Side-chain swaps in a minibinder against a Streptomyces peptidoglycan-binding protein

The target was a peptidoglycan-binding domain-containing protein from Streptomyces.

Target sequence: MRPGDRGPQVAELQNRLREIGRWLYSGPSDGDYTDRVAYSVAYYQSYMGVHGDPTGVYGPNTRKLLEAQTSGRDRDHGRGHGRGHR

Starting binder: MNLKKIIKLLSDFIEELSAADDPGVPKEEKKNIISNLKVILAFLEKAEKSGDEDLAEFMVDQLQKMIFKFMKEHPASPYVPPFAKFLEKLLAQ

Predicted structure:
């Protein structure tokens, strides 16, 4: 996924970026892959040392690592504290 | 805003940091700050090419925040004087 993309997969990405931390992404999960979303993806790639994807593009390598660290659900829907085991 | 000048200043600064000897900063921390500065540079270049002044303004703000964060986290670092000088140049733009 890249700037200009829209849809529920982008909203899931936005949820996952915010789940990492509001310091990384504090915007809405509106399904709009803006340049600010691209910056958050690029910052994640830089912070985690992700290689193989273009900077600011949510590719297979970035997706693998982000999905391993996150659930992708909106945490503001009264989600409890514990995530279970991991 | 003088975006071409800011891009040049940041590009030169990244080169300077990359070449510097930094005994007061862990190697991984240096790598991270340089990588993050390069991300900001790429997005400033994107904003300049597209004429997107809102993105440019956001990226300059992120650059300032990143420099302040580094100086706060590593006050004894030999990079603090060069960061302070770079920030002064940036604010003069």
């Amino acid at each position: 996924m890249r700037p200009g993309d829209r849809g529920p997969q982008v909203a899931e990405l936005q949820n996952r970026l915010r789940e990492i931390g509001r310091w990384l992404y504090s915007g809405p999960s509106d399904g709009d892959y803006t340049d600010r979303v691209a910056y958050s993806v690029a910052y994640y790639q830089s912070y985690m040392g992700v290689h193989g994807d273009p900077t600011g593009v949510y590719g297979p390598n970035t997706r693998k690592l982000l999905e391993a660290q996150t659930s992708g659900r909106d945490r503001d829907h009264g989600r409890g504290h514990g995530r279970g085991h991991r | 805003m003088n975006l071409k000048k800011i891009i040049k200043l940041l590009s030169d600064f990244i080169e300077e940091l990359s070449a510097a000897d930094d005994p007061g900063v862990p190697k991984e921390e240096k790598k991270n700050i340089i990588s993050n500065l390069k991300v900001i540079l790429a997005f400033l270049e994107k904003a300049e090419k597209s004429g997107d002044e809102d993105l440019a303004e956001f990226m300059v703000d992120q650059l300032q925040k990143m420099i302040f964060k580094f100086m706060k986290e590593h006050p004894a670092s030999p990079y603090v004087p060069p960061f302070a000088k770079f920030l002064e140049k940036l604010l003069a733009q």

All structures and binding effects here were predicted by computer, not measured in a laboratory.

The first step combined the binder swaps N32S, N36D and Q62V. N32 had grazed target S46 and Y47, N36 had leaned on target Y43 and hydrogen-bonded to S46, and Q62 had rested on target Y39. The variant was predicted to be sharply affinity-lowering against the starting baseline. It could not be placed reliably on the target, leaving no contacts to explain the loss.

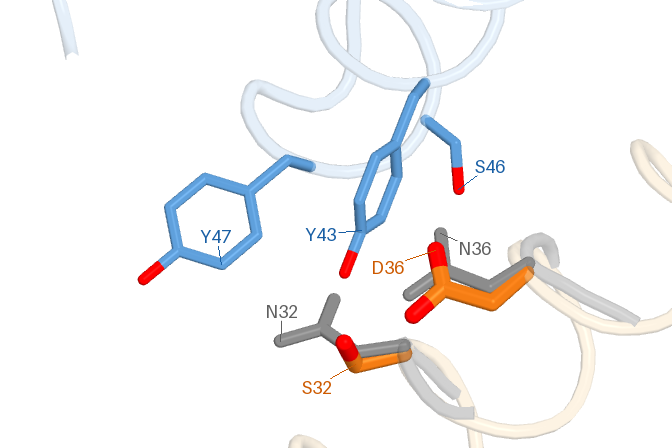
N36D and N32S laid onto the earlier pose near target Y43, S46 and Y47, with old side chains gray, new ones orange and target residues blue. Each close-up shows one of several predicted models, with close polar atoms joined by dashes; the text counts only contacts that most of the models share.

Next came S35A, F43H and K46R. S35 had hydrogen-bonded to target S46, F43 had covered target A38, Y39 and A42, and K46 had formed a salt bridge with target D35. After these swaps, the modelled binder held on far more loosely than the baseline. Its placement was again uncertain, though losing a hydroxyl and putting a polar ring on a hydrophobic patch may have contributed.

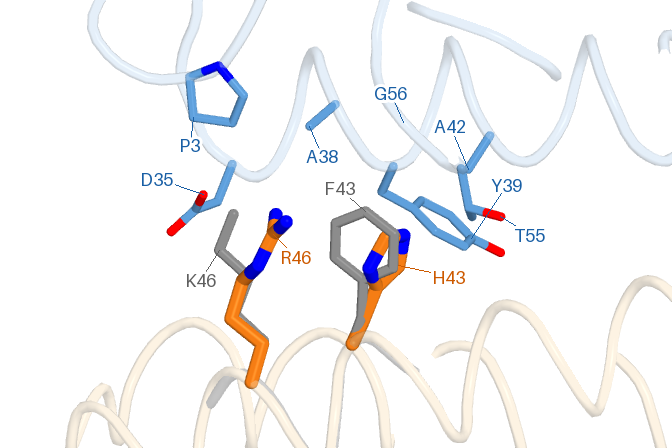
F43H and K46R laid onto the earlier pose near target D35, A38, Y39 and A42.

Step three made F58Y and M59I in the binder's third helix, where both residues had lain against target Y39 and F58 also against R36. Owing to the pair, the computed complex strengthened greatly, and this became the baseline. Y58 stayed on R36 and hydrogen-bonded to the target's S26 backbone, while I59 kept to Y39. Binder N32 and S35 also gained hydrogen bonds around target S46 and Y47, suggesting better seating overall, though neither swap could be credited alone.

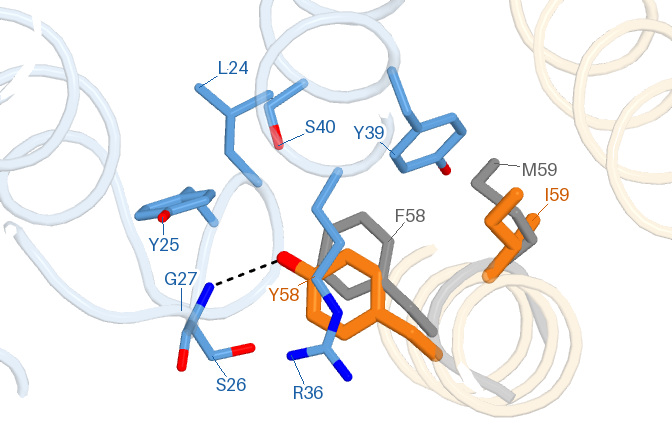
F58Y and M59I near target S26, R36 and Y39, with the old binder laid onto the new pose.

Step four tried I40E, Y58L and K69Q. I40 had touched target Y39 and Y43, Y58 had bridged target S26 and R36, and K69 had met target W23 and hydrogen-bonded to Y47. The variant was predicted to engage the target far less strongly than the baseline. The binder shifted, shedding the bonds just gained by N32 and S35. E40 hydrogen-bonded to Y39, but L58 lost S26 and Q69 made no lasting contact. A charge among aromatic rings may have been costly.

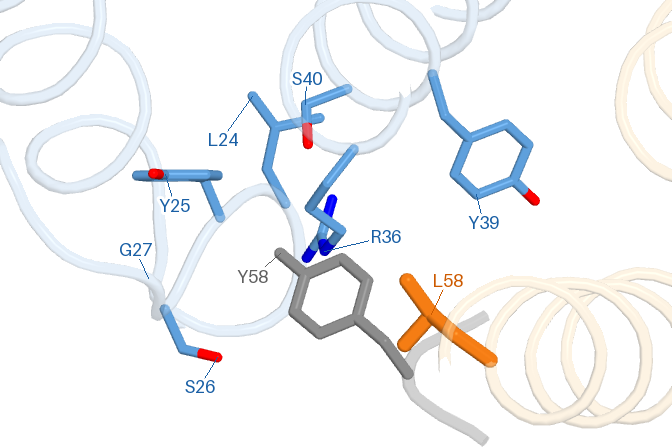
Y58L near target S26, R36 and Y39.

N36S and Q62I followed. In the baseline, N36 hydrogen-bonded to target S46 and Y47, and Q62 to the target loop at R22, W23, L24 and S26. The pair was computed to be strongly affinity-lowering. S36 merely touched target Y43, I62 lay against W23 and Y39, and binder N32 lost its bonds. Serine probably lacked the reach of the amide it replaced, and isoleucine's side chain cannot hydrogen-bond.

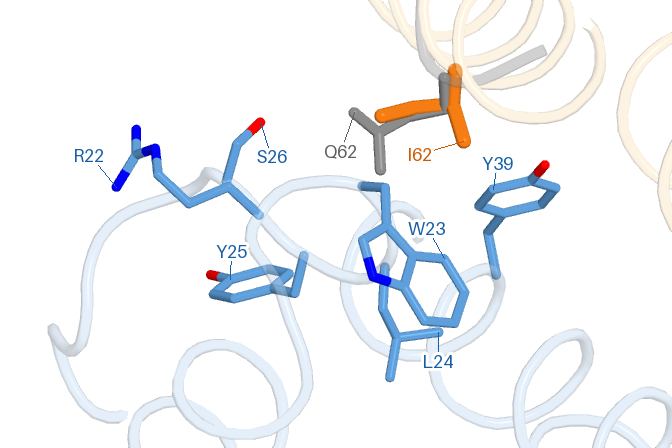
Q62I near target R22, W23, L24, S26 and Y39.

Step six paired N32Q with V39P. N32 had bonded to the target backbone at S46 and Y47, and V39 had sat against target A42 and Y43. Afterwards, the predicted hold was much looser than the baseline's. Q32 kept only S46, and P39 only A42. Proline may also have distorted the binder's second helix.

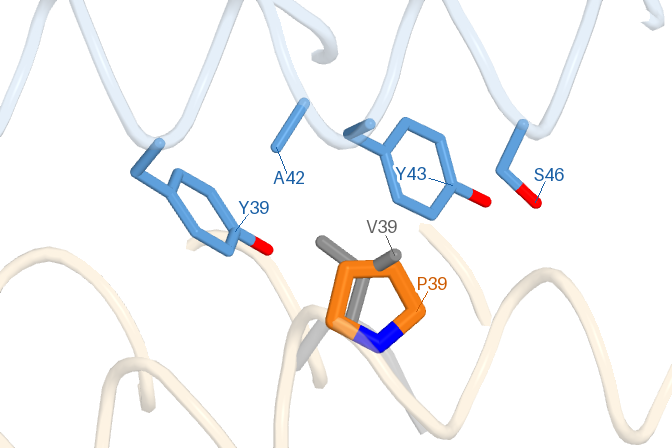
V39P near target A42 and Y43.

Step seven introduced F43Y, K65L and K69H. F43 had covered target A38, Y39 and A42, both lysines had lain along target W23, and K69 had also bonded to Y47. With these swaps the modelled complex strengthened, and all three entered the baseline. Binder Y43 covered the same patch, L65 rested on W23, and H69 both touched W23 and hydrogen-bonded to it. Leucine and histidine plausibly suited the tryptophan ring better than flexible, charged lysines, but their shares were not separated.

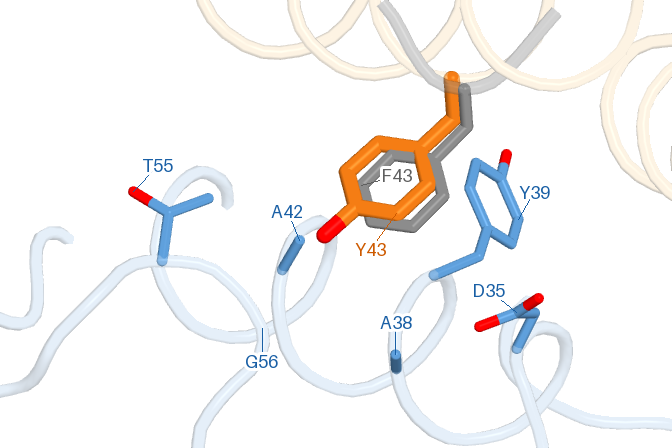
F43Y near target A38, Y39 and A42.

D22S, M66F and H69K came next. D22 had made no lasting contact, M66 had brushed target W23 and Y43, and H69 had bonded to W23. This variant was expected to engage the target much less strongly than the baseline. S22 remained uninvolved, F66 met W23, Y43 and Y47, and K69 touched W23 without the hydrogen bond. That loss may have mattered, or phenylalanine may have crowded the site.

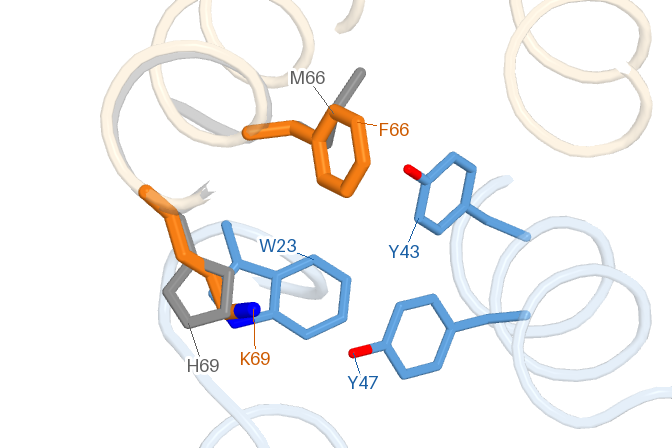
M66F and H69K near target W23, Y43 and Y47.

Step nine joined N36P to M66F, replacing the amide bonded to target S46 and Y47 and the methionine skimming target W23 and Y43. The variant was predicted to be heavily affinity-lowering. P36 touched target Y43 and Y47, and F66 touched W23 and Y43, but the hydrogen bonds from binder positions 32 and 36 vanished. Nonpolar contact apparently could not replace them.

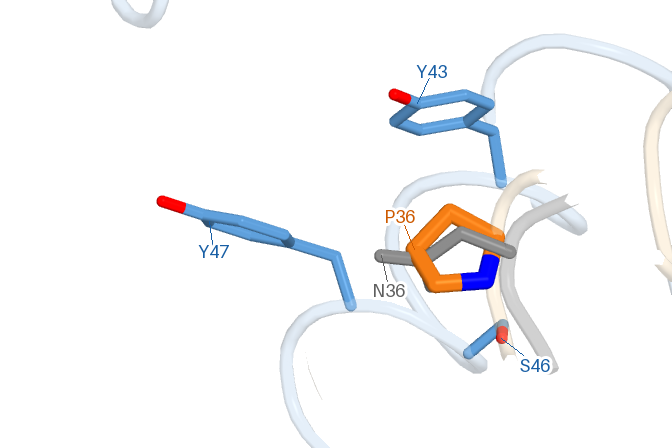
N36P near target Y43, S46 and Y47.

Step ten made K30V, S35P and H69K. K30 had lacked a stable contact, S35 had bonded to target S46, and H69 to target W23. After the swaps, the computed grip was far looser than the baseline's. V30 added no contact, P35 only grazed S46, and K69 exchanged the W23 bond for one to target Y47. The lost polar links to S46 and W23 were likely causes.

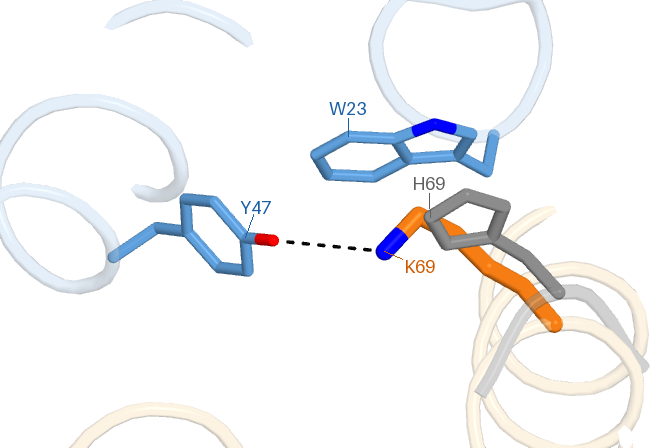
H69K near target W23 and Y47.

N36P was then paired with L91A. N36 had bonded to target S46 and Y47, while L91, in the binder's fourth helix, had no persistent target contact. Owing to these swaps, the predicted complex weakened. A91 stayed clear and P36 rested on target Y43 and S46, with hydrogen bonds lost from binder positions 32, 35 and 36. This pointed to the proline, although L91A could have affected the fold.

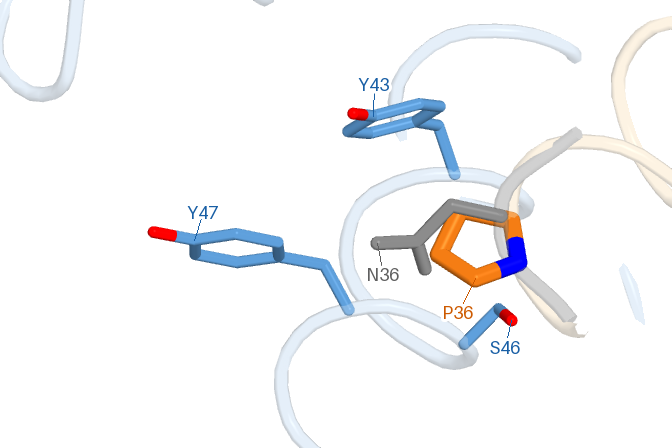
N36P near target Y43, S46 and Y47.

Step twelve combined S35P, at the serine bonded to target S46, with M66F, at the methionine brushing target W23 and Y43. The modelled variant engaged the target less strongly than the baseline. P35 hardly reached S46, while F66 met W23, Y43 and Y47. Binder N36 shifted bonds toward target Y43, and N32 lost S46. The added aromatic contact seemingly did not repay the disturbed network.

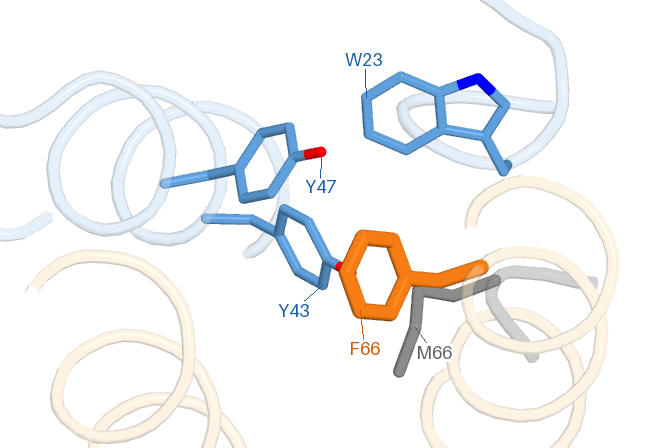
M66F near target W23, Y43 and Y47.

Step thirteen put N36P with H69K, at the residues bonded to target S46 and Y47 and to target W23, respectively. The pair was computed to be sharply affinity-lowering. Both new residues touched the target without hydrogen-bonding, and binder N32 and S35 lost bonds too. The larger drop than in step eleven hinted that histidine mattered.

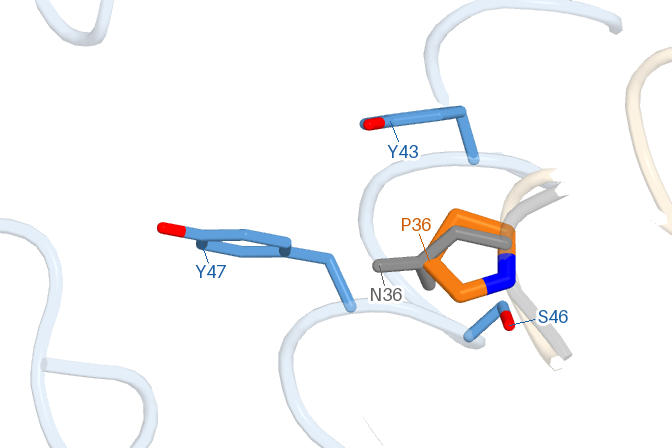
N36P near target Y43, S46 and Y47.

Step fourteen tried N32M, N36T and H69F. Both asparagines had bonded to target S46 and Y47, and H69 to target W23. After these swaps, the binder was predicted to hold on far more loosely than the baseline. M32 lay against target Y47 and M48, T36 kept its bonds to S46 but not Y47, and F69 touched W23 without bonding. Again, greasy contact appeared a poor substitute for hydrogen bonds.

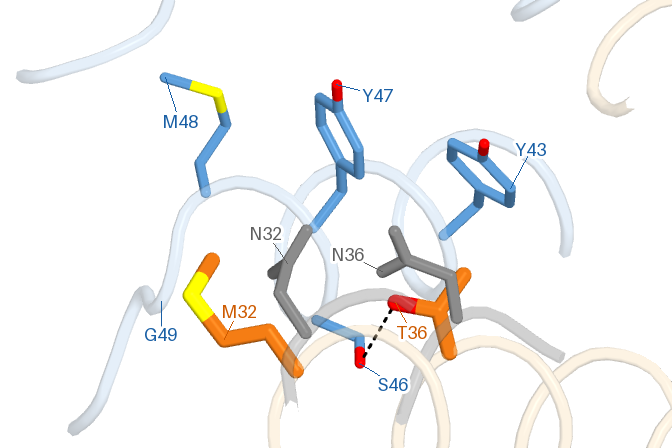
N36T and N32M near target Y43, S46, Y47 and M48.

Step fifteen made D52I, Y58F and M66K. D52 had sat near the like-charged target D35, Y58 had bonded to target S26, and M66 had skimmed target W23 and Y43. The modelled complex stayed about as strong as before, and the baseline was kept. I52 removed the repulsion, F58 lay against target Y25, R36 and Y39, and K66 bonded to the W23 backbone. Binder D54 gained a salt bridge to R36. These gains may have offset lost bonds, including that to S26.

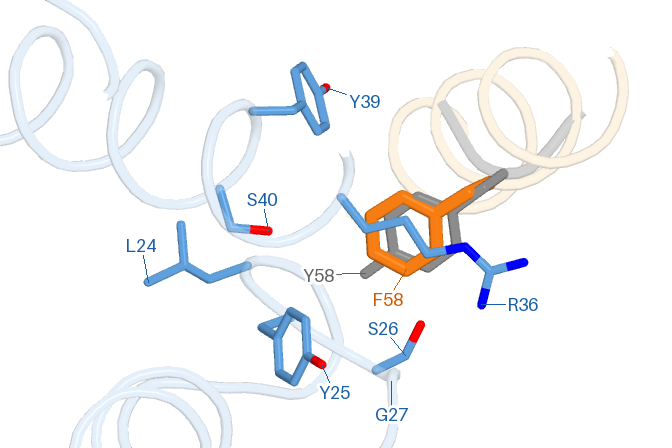
Y58F near target Y25, S26, R36 and Y39.

Step sixteen made Y43I and H69I in the binder, where Y43 had covered target A38, Y39 and A42, and H69 had bonded to target W23. The variant was predicted to engage the target far less strongly than the baseline. No dependable placement emerged, so the importance of the two lost rings remained a guess.

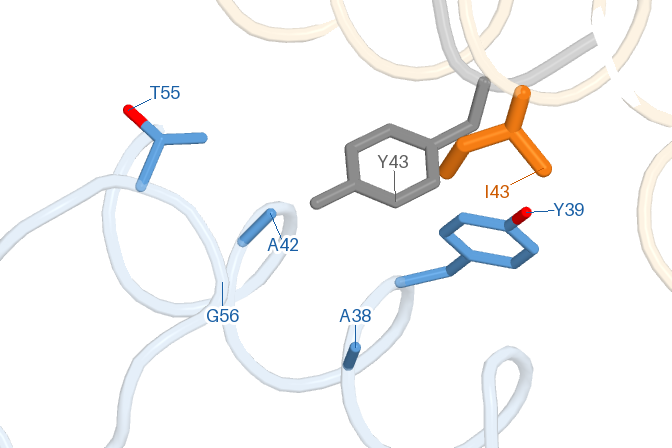
Y43I near target A38, Y39 and A42.

The best design came from step seven and carried F43Y, F58Y, M59I, K65L and K69H. Its interface was confidently modelled, and its predicted binding was far better than the start's.

Final binder: MNLKKIIKLLSDFIEELSAADDPGVPKEEKKNIISNLKVILAYLEKAEKSGDEDLAEYIVDQLQLMIFHFMKEHPASPYVPPFAKFLEKLLAQ

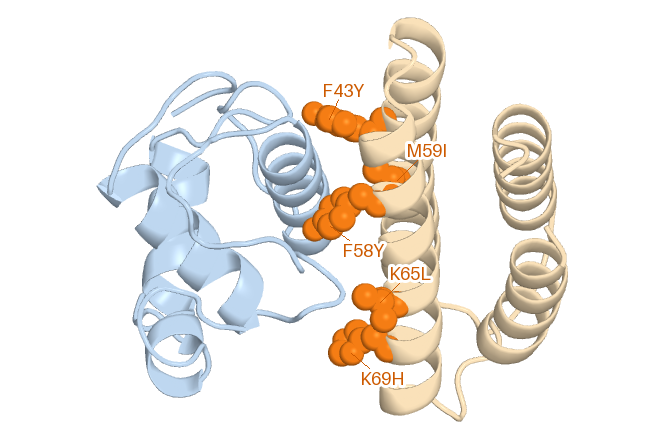
The final complex, target pale blue and binder pale orange, with side chains that differ from the start as orange spheres.

For this target, the predictions favored binder N32, S35 and N36 hydrogen-bonding around target S46 and Y47, and Q62 bonding to the target loop from R22 to S26. Against the target helix from D35 to Y43, they favored hydrophobic V39, I40, L55 and I59, with tyrosine or phenylalanine at binder positions 43 and 58. At target W23, they favored L65 alongside a hydrogen-bonding H69. They disfavored variants with proline in the binder's second helix, phenylalanine at 66, or nonpolar replacements at 32, 36, 62 or 69. Since every step changed several residues, these preferences remain inferences from combinations.